# Mutations in a minibinder against a bacterial GTP cyclohydrolase 1 type 2 homolog

The starting design was a helical minibinder of 64 residues, and it could not be placed reliably on its target, a bacterial GTP cyclohydrolase 1 type 2 homolog. All structures and outcomes described here were computed, and none was confirmed by experiment.

Target sequence: MNVSELLNIINALVPIEYAFEDDYVGITIGSKQSEVKGIVVGHELEKSLLKYCNDKNINTVISYHPPSFKKVLEDDDTETVIPEIITKEFMDNQINVITLHTAQDVCEGGNADTLVEIFNLKNTKTFAHTFGNFGAGRIGEIKGMSNDEFKKLVEYKLNTNSIRTNEYFDNLKEINKIAILPGSGTQFIDEILQEVDVFVTGDISHRYLLKADDANIGLLQVGHITTEIPGMKKFVENLNKALNQELEYLYKDFYE

Starting binder sequence: MRPLTDDDRPEVRELVEKYARRFFRFAALSDDGVTDQIAYDVAKELAERGYDRRQARRRLILDF

Predicted starting complex, target first:
Amino acid sequence: MNVSELLNIINALVPIEYAFEDDYVGITIGSKQSEVKGIVVGHELEKSLLKYCNDKNINTVISYHPPSFKKVLEDDDTETVIPEIITKEFMDNQINVITLHTAQDVCEGGNADTLVEIFNLKNTKTFAHTFGNFGAGRIGEIKGMSNDEFKKLVEYKLNTNSIRTNEYFDNLKEINKIAILPGSGTQFIDEILQEVDVFVTGDISHRYLLKADDANIGLLQVGHITTEIPGMKKFVENLNKALNQELEYLYKDFYE
Amino acid sequence: MRPLTDDDRPEVRELVEKYARRFFRFAALSDDGVTDQIAYDVAKELAERGYDRRQARRRLILDF
Repeated sequence: MNVSELLNIINALVPIEYAFEDDYVGITIGSKQSEVKGIVVGHELEKSLLKYCNDKNINTVISYHPPSFKKVLEDDDTETVIPEIITKEFMDNQINVITLHTAQDVCEGGNADTLVEIFNLKNTKTFAHTFGNFGAGRIGEIKGMSNDEFKKLVEYKLNTNSIRTNEYFDNLKEINKIAILPGSGTQFIDEILQEVDVFVTGDISHRYLLKADDANIGLLQVGHITTEIPGMKKFVENLNKALNQELEYLYKDFYE
Repeated sequence: MRPLTDDDRPEVRELVEKYARRFFRFAALSDDGVTDQIAYDVAKELAERGYDRRQARRRLILDF
């Protein structure tokens, strides 16, 4: 099969239209007409994934994170987009890349919905919208619990010990309603004002810890990809069924 | 806003070539396809020309 045929199978599982408009999804390296000689799922492009591809004669990667590029302004005022070092290595090895990113976050049964299941959220609604009622974030109700109980629940459910909280969180007595957003969600905090007790997401800066304290929202930071891995594992299971294959899923989580 | 259709392929090809050159300094992309890495930029410009941006990006990624 070629990359276009593989992309159509993937689009049936993870519709591309779910991605944010300014996101890079679909065939991010390579071409539709390239022959697929072997497939691996990687959370992102990195050196151990490239070694795996070379050792196994794999020429096609399904990635969650898009490949890294940088913009350079030329002397004639044109912009040039140049691959970062690791991206160029995948290109030089003639490896095709199909990227899911926010399409996987948003889609039914994707990363956000997987977190709804993991935390058993009730009466859920969506935020961080892409179109219509689809979005990357979820608001929902949990069984009331203390801040210490909630920290333990998150550590157990996401298999992590690497969490951080703001001062408002540390003073909460009971948590009944939370917002969750896979990856880095702090840019959407204004959408959840007065809506939740706690917001769970990754990559929370010092400035956003202060902003959340001012807004009376508890923050619980987890590792960026820690929130993305469970939904990606479900995607791989579904893709394996669709292809009748046993594809590997490779990732590096520094917060494990 | 109007949908992107197969009748629009010459306009799409023009924009793909424009953004492909900017992206790699050379037209290294296949004539037969739109690299989805530039689909964001092509769809954004198509939207400025009156096309439905989300529908156009989907067509660029899947069909063009």

Each step mutated the best design so far, called the current lead, and was judged against it.

## Step 1: arginine 54 to lysine

Mutating arginine 54 to lysine, in the binder's fourth helix, made the modelled interface deteriorate. Lysine kept the positive charge but offered fewer hydrogen-bond donors. Neither version was placed reliably, so no contact could explain the result.

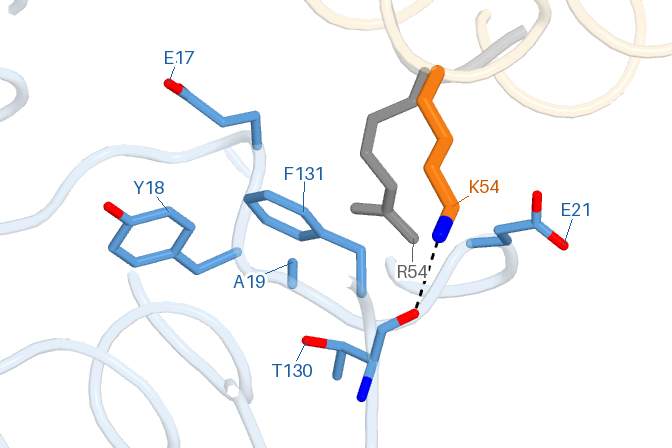
Binder arginine 54 (old side chain, gray) to lysine (new side chain, orange), with target residues in blue, including Glu17, Glu21 and Phe131. Only one of the repeated predictions is pictured each time, with dashes for its possible hydrogen bonds; the text counts only contacts that most of the models share.

## Step 2: valine 34 to glutamine

With loop residue valine 34 changed to glutamine, the modelled interface deteriorated. A compact hydrophobic side chain became longer and polar, but the binder's position stayed too uncertain to suggest a cause.

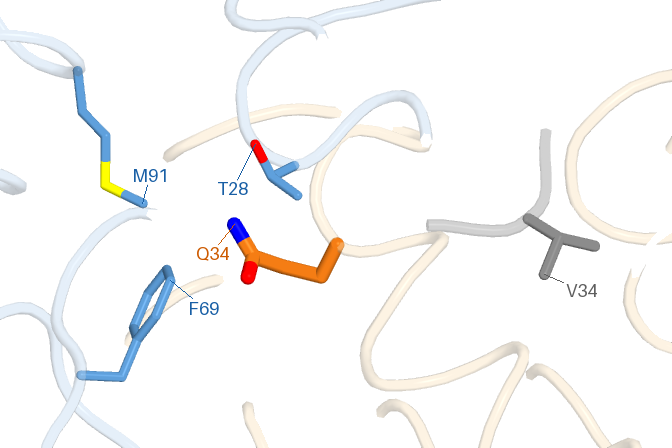
Valine 34 to glutamine, with the old binder superposed on the new pose and target Thr28, Phe69 and Met91 drawn.

## Step 3: glutamine 37 to phenylalanine and leucine 60 to alanine

Glutamine 37 to phenylalanine was paired with leucine 60 to alanine, and the modelled interface deteriorated. The third helix gained an aromatic ring while the fourth lost hydrophobic bulk. No dependable pose emerged, and the two effects could not be separated.

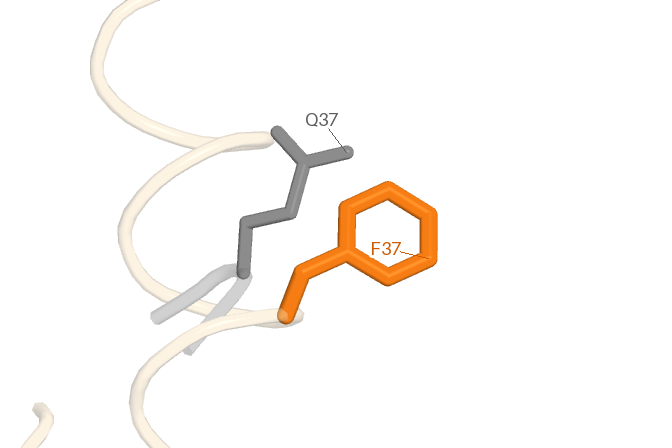
Glutamine 37 to phenylalanine, with the old binder superposed on the new pose and no target residue near enough to draw.

## Step 4: arginine 57 to phenylalanine

Changing arginine 57 to phenylalanine in the fourth helix caused the modelled interface to deteriorate. The side chain lost its charge and hydrogen-bonding ability, and the binder's placement remained unresolved.

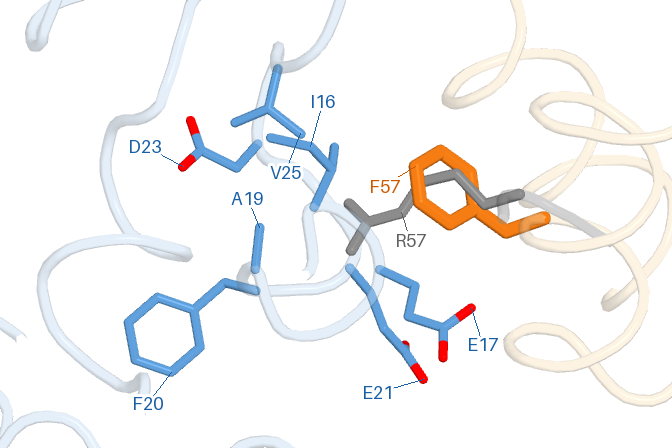
Arginine 57 to phenylalanine, with target Ile16, Glu21 and Asp23.

## Step 5: arginine 57 to tryptophan

When arginine 57 was mutated to tryptophan, the modelled interface again deteriorated. A larger ring with a hydrogen-bond donor evidently could not stand in for arginine either, although there were no trustworthy contacts to compare.

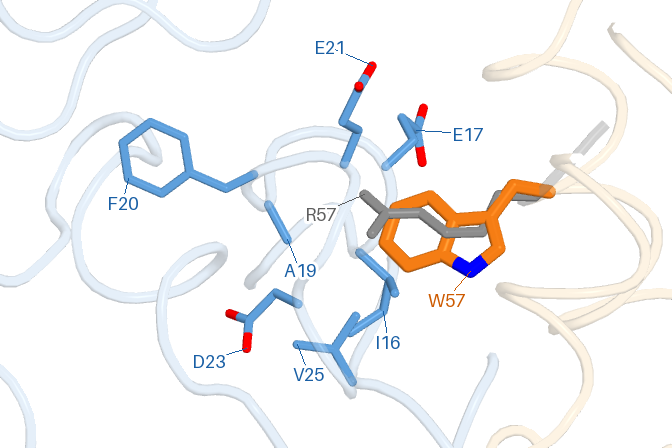
Arginine 57 to tryptophan, with target Ile16, Glu21 and Val25.

## Step 6: arginine 22 to asparagine

Arginine 22 to asparagine, in the first helix, led the modelled interface to deteriorate. The new side chain was shorter and neutral. Without a settled pose, it was unclear whether reach or charge mattered.

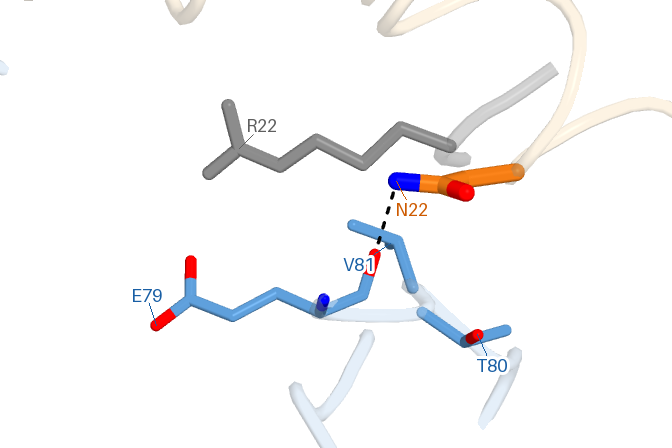
Arginine 22 to asparagine, with target Glu79, Thr80 and Val81.

## Step 7: phenylalanine 24 to tryptophan

Mutating phenylalanine 24 to tryptophan in the second helix left the modelled interface about as good as before. Contacts could now be assigned: the tryptophan lay against target Ile82, Pro83 and Lys88 and shared a main-chain hydrogen bond with target Val81. They brought no clear advantage, and the starting design remained the current lead.

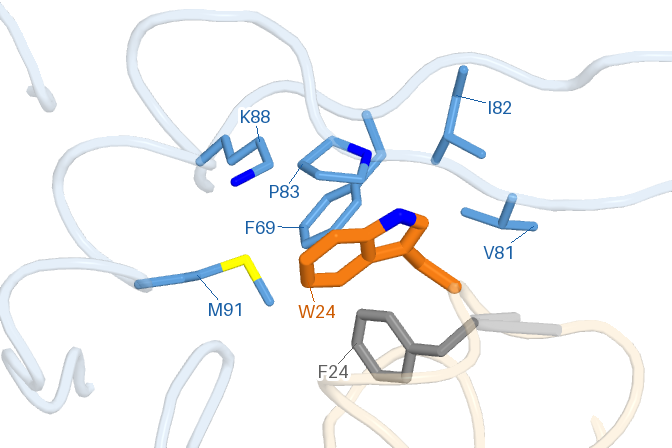
Phenylalanine 24 to tryptophan, with target Val81, Ile82, Pro83 and Lys88.

## Step 8: aspartate 36 to alanine

On changing aspartate 36 to alanine in the third helix, the modelled interface improved greatly. Whereas the aspartate version had no reliable placement, alanine nestled against target Tyr24, Val25 and Thr28, and its backbone hydrogen-bonded to that of target Ile27. Such a close approach probably suited a methyl group better than a carboxylate, which is costly to strip of water. This variant became the current lead.

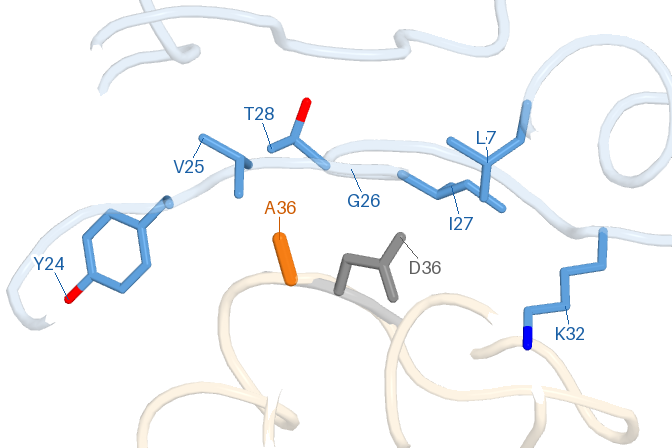
Aspartate 36 to alanine, with target Tyr24, Val25, Ile27 and Thr28.

## Step 9: alanine 36 to tyrosine

Taking alanine 36 to tyrosine made the modelled interface deteriorate sharply. Tyrosine kept the backbone bond to target Ile27 and contact with target Tyr24 and Thr28, but no longer met Val25. Hydrogen bonds from binder Gln37 to the target Thr28 backbone and from binder Tyr40 to target Asp22 disappeared, although the backbone of binder Leu60 gained one to target Lys32. The ring was probably too bulky to let the helix seat closely, and alanine was retained.

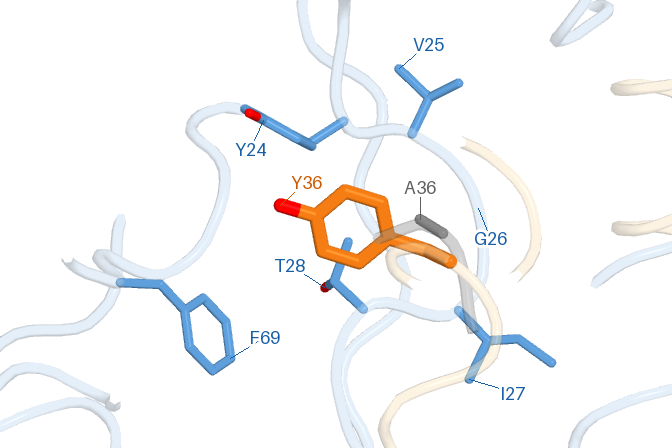
Alanine 36 to tyrosine, with target Tyr24, Val25, Ile27 and Thr28.

## Step 10: arginine 25 to glutamate and tyrosine 40 to valine

Arginine 25 to glutamate and tyrosine 40 to valine together improved the modelled interface. In the binder's second helix, Arg25 had made no consistent contact, whereas Glu25 formed a salt bridge with target Lys88. In its third, Val40 stayed against target Asp22 and Tyr24 but lacked the tyrosine's hydrogen bond to Asp22.

Elsewhere, binder Arg57 gained a hydrogen bond to the target Ile16 backbone and contact with target Glu21, while binder Ala36 lost touch with target Thr28. Reversing the charge opposite a lysine plausibly helped, but neither mutation was tested alone. Both were carried forward.

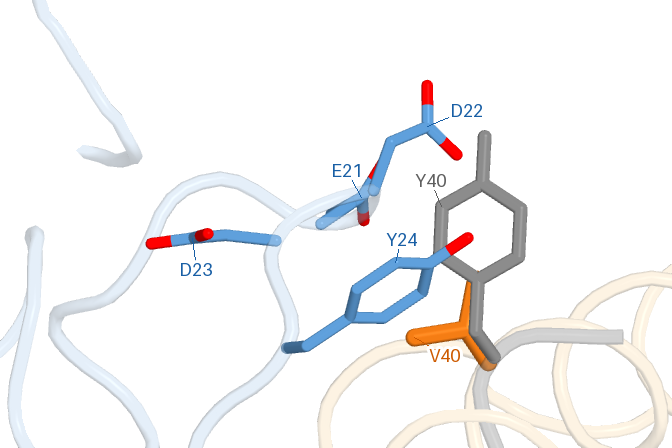
Tyrosine 40 to valine, with target Glu21, Asp22, Asp23 and Tyr24.

## Step 11: phenylalanine 23 to tryptophan

After loop residue phenylalanine 23 was mutated to tryptophan, the modelled interface improved. Phenylalanine had rested only on target Val81, while tryptophan also reached target Tyr24 and Phe69, suggesting that the larger ring covered this hydrophobic patch more fully. Binder Phe26 gained contact with target Thr87, and binder Leu29 and Asp31 gained backbone hydrogen bonds to target Ser31, although binder Ile61 lost its own to target Lys32. The tryptophan joined the current lead.

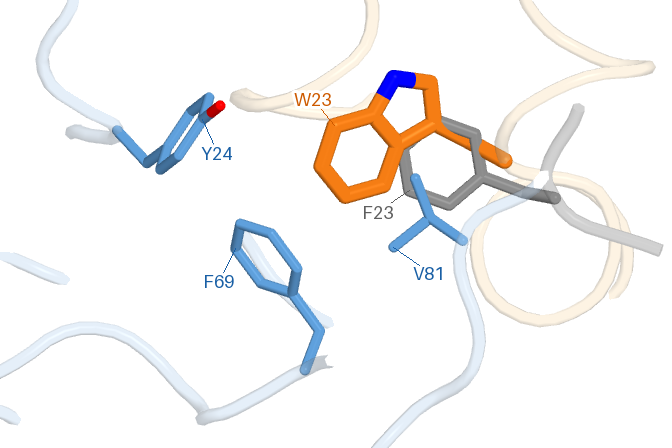
Phenylalanine 23 to tryptophan, with target Tyr24, Phe69 and Val81.

## Step 12: phenylalanine 26 to glycine

Phenylalanine 26 to glycine, in the second helix, caused the modelled interface to deteriorate. The ring had sat among target Ile29, Pro83, Thr87 and Met91, and glycine made no lasting contact. Binder Glu25 also parted from target Pro83, and binder Leu29 from target Ser31 and Met91. New contacts between binder Phe24 and target residues 81 to 83 did not compensate. Lost hydrophobic burial was the likely cause, perhaps compounded by glycine's tendency to loosen helices.

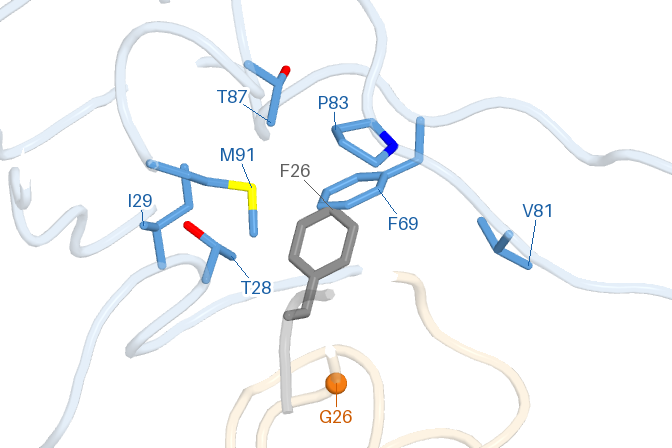
Phenylalanine 26 to glycine, with target Ile29, Pro83, Thr87 and Met91.

## Step 13: serine 30 to histidine

With serine 30 mutated to histidine, the modelled interface deteriorated. This loop serine had only grazed target Gly30 and Ser31, and histidine grazed Ser31 alone. Binder Leu29 and Asp31 lost their backbone bonds to target Ser31, and binder Phe26 left target Ile29, while binder Ile61 regained its bond to target Lys32. The larger side chain may have displaced the loop.

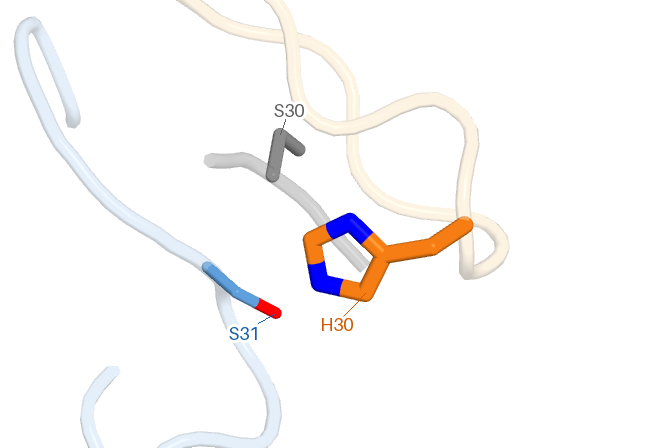
Serine 30 to histidine, with the old binder superposed on the new pose and target Ser31 drawn.

## Step 14: isoleucine 61 to phenylalanine

Isoleucine 61 was changed to phenylalanine in the fourth helix, and the modelled interface deteriorated. Both side chains met target Ile16 and Val25, so the direct contacts did not explain the result. Binder Arg57 exchanged its bonds to the backbones of target Ile16 and Asp23 for one to that of Glu17, and binder Asp32 no longer lay against target Lys32. The ring may have nudged the helix out of position.

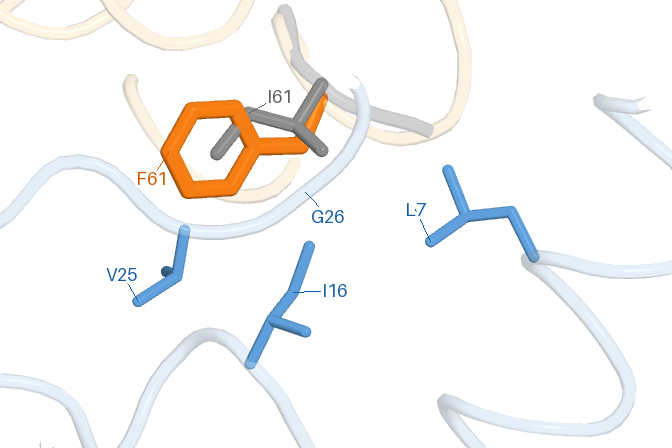
Isoleucine 61 to phenylalanine, with target Leu7, Ile16, Val25 and Gly26.

## Step 15: glutamine 37 to leucine and alanine 47 to glycine

Combining glutamine 37 to leucine with alanine 47 to glycine, both in the third helix, made the modelled interface deteriorate. Leucine still touched target Tyr24 and Thr28 but could not reproduce glutamine's hydrogen bond to the Thr28 backbone. Binder position 47 had no persistent contact in either form, and contacts around target Ser31 were rearranged. The missing bond, a more flexible helix or both could have been responsible.

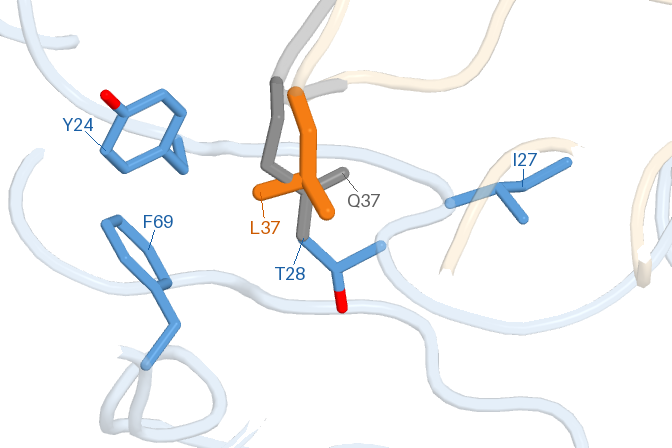
Glutamine 37 to leucine, with target Tyr24, Ile27, Thr28 and Phe69.

## Step 16: threonine 35 to valine

When loop residue threonine 35 became valine, the modelled interface deteriorated. Threonine had brushed target Ile27 and Thr28, and valine brushed Ile27 and Gly30. As in step 13, the backbone bonds to target Ser31 were lost, along with the contact between binder Phe26 and target Ile29. Because the two side chains are similar in shape, the hydroxyl may have helped to organize the loop.

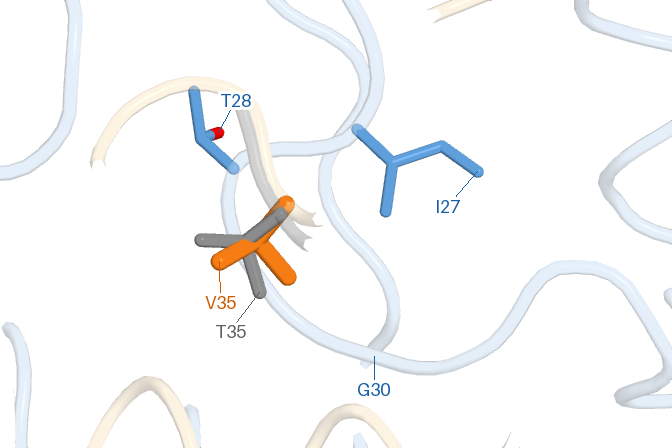
Threonine 35 to valine, with target Ile27, Thr28 and Gly30.

## Step 17: arginine 22 to tyrosine and arginine 57 to tyrosine

Mutating both arginine 22 and arginine 57 to tyrosine led the modelled interface to deteriorate. Binder Tyr22 lay along target residues 79 to 81 and removed a positive charge from beside target Lys71, but it traded a salt bridge with target Glu79 for a hydrogen bond and lost the backbone pairing with target Val81.

Binder Arg57 had hydrogen-bonded to the backbones of target Ile16, Ala19, Phe20, Glu21 and Asp23. Tyrosine instead touched target Ile16 and bonded to the Val25 backbone. A hydroxyl cannot serve many carbonyls at once, which may have mattered here. The mutations were not separated, but replacing either arginine alone had also been unfavorable in the starting design.

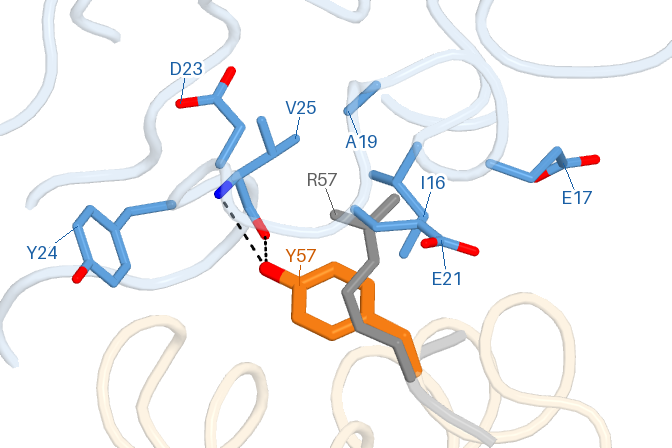
Arginine 57 to tyrosine, with target Ile16, Ala19, Glu21, Asp23 and Val25.

## Step 18: glutamate 25 to aspartate and valine 34 to serine

Glutamate 25 to aspartate was introduced with valine 34 to serine, and the modelled interface deteriorated. Binder Asp25 kept the salt bridge with target Lys88 but touched target Met91 in place of Pro83. Binder Ser34 met target Lys32 more fully than valine had. Binder Phe24 gained contacts with target residues 81 to 83, while binder Phe26 withdrew from target Ile29, Pro83 and Thr87. That withdrawal was a plausible cause, though it could not be traced to either mutation.

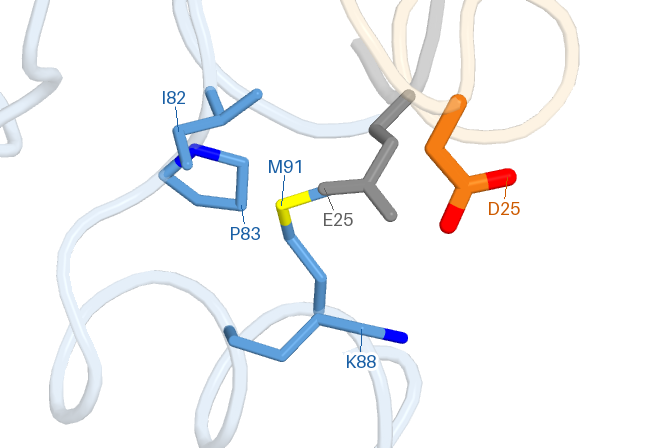
Glutamate 25 to aspartate, with target Ile82, Pro83, Lys88 and Met91.

## The final design

The best design was the lead from step 11, carrying phenylalanine 23 to tryptophan, arginine 25 to glutamate, aspartate 36 to alanine and tyrosine 40 to valine. Its modelled interface was greatly improved over the start and was predicted with confidence.

Final binder sequence: MRPLTDDDRPEVRELVEKYARRWFEFAALSDDGVTAQIAVDVAKELAERGYDRRQARRRLILDF

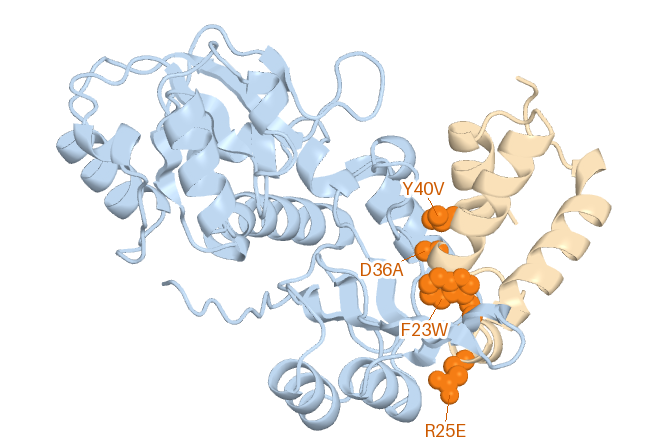
The whole final complex, with the target pale blue, the binder pale orange and side chains that differ from the start as orange spheres.

## What the predictions favored

Against the target loop from Tyr24 to Thr28, the predictions favored a small, neutral residue at binder position 36, supported by a hydrogen-bonding glutamine at 37. They also favored aromatic rings on the hydrophobic patches: binder Trp23 across target Tyr24, Phe69 and Val81, and binder Phe26 among target Ile29, Pro83, Thr87 and Met91. Binder Glu25, facing target Lys88, and binder Val40 were supported only as a pair.

The target's acidic stretch from Glu17 to Asp23 was matched by arginines on the binder's fourth helix, where Arg53, Arg54 and Arg58 formed salt bridges and Arg57 held the target backbone. Beside them, the binder's aliphatic Ile61 and Leu62 covered target Ile16.

The changes to avoid in the binder, by these predictions, were an acid or a large ring at 36, glycine at 26, phenylalanine at 61, and replacement of the arginines at 22, 54 or 57. Loop positions 30, 34 and 35 also called for caution, since the mutations tried there were disfavored even though the original residues scarcely met the target.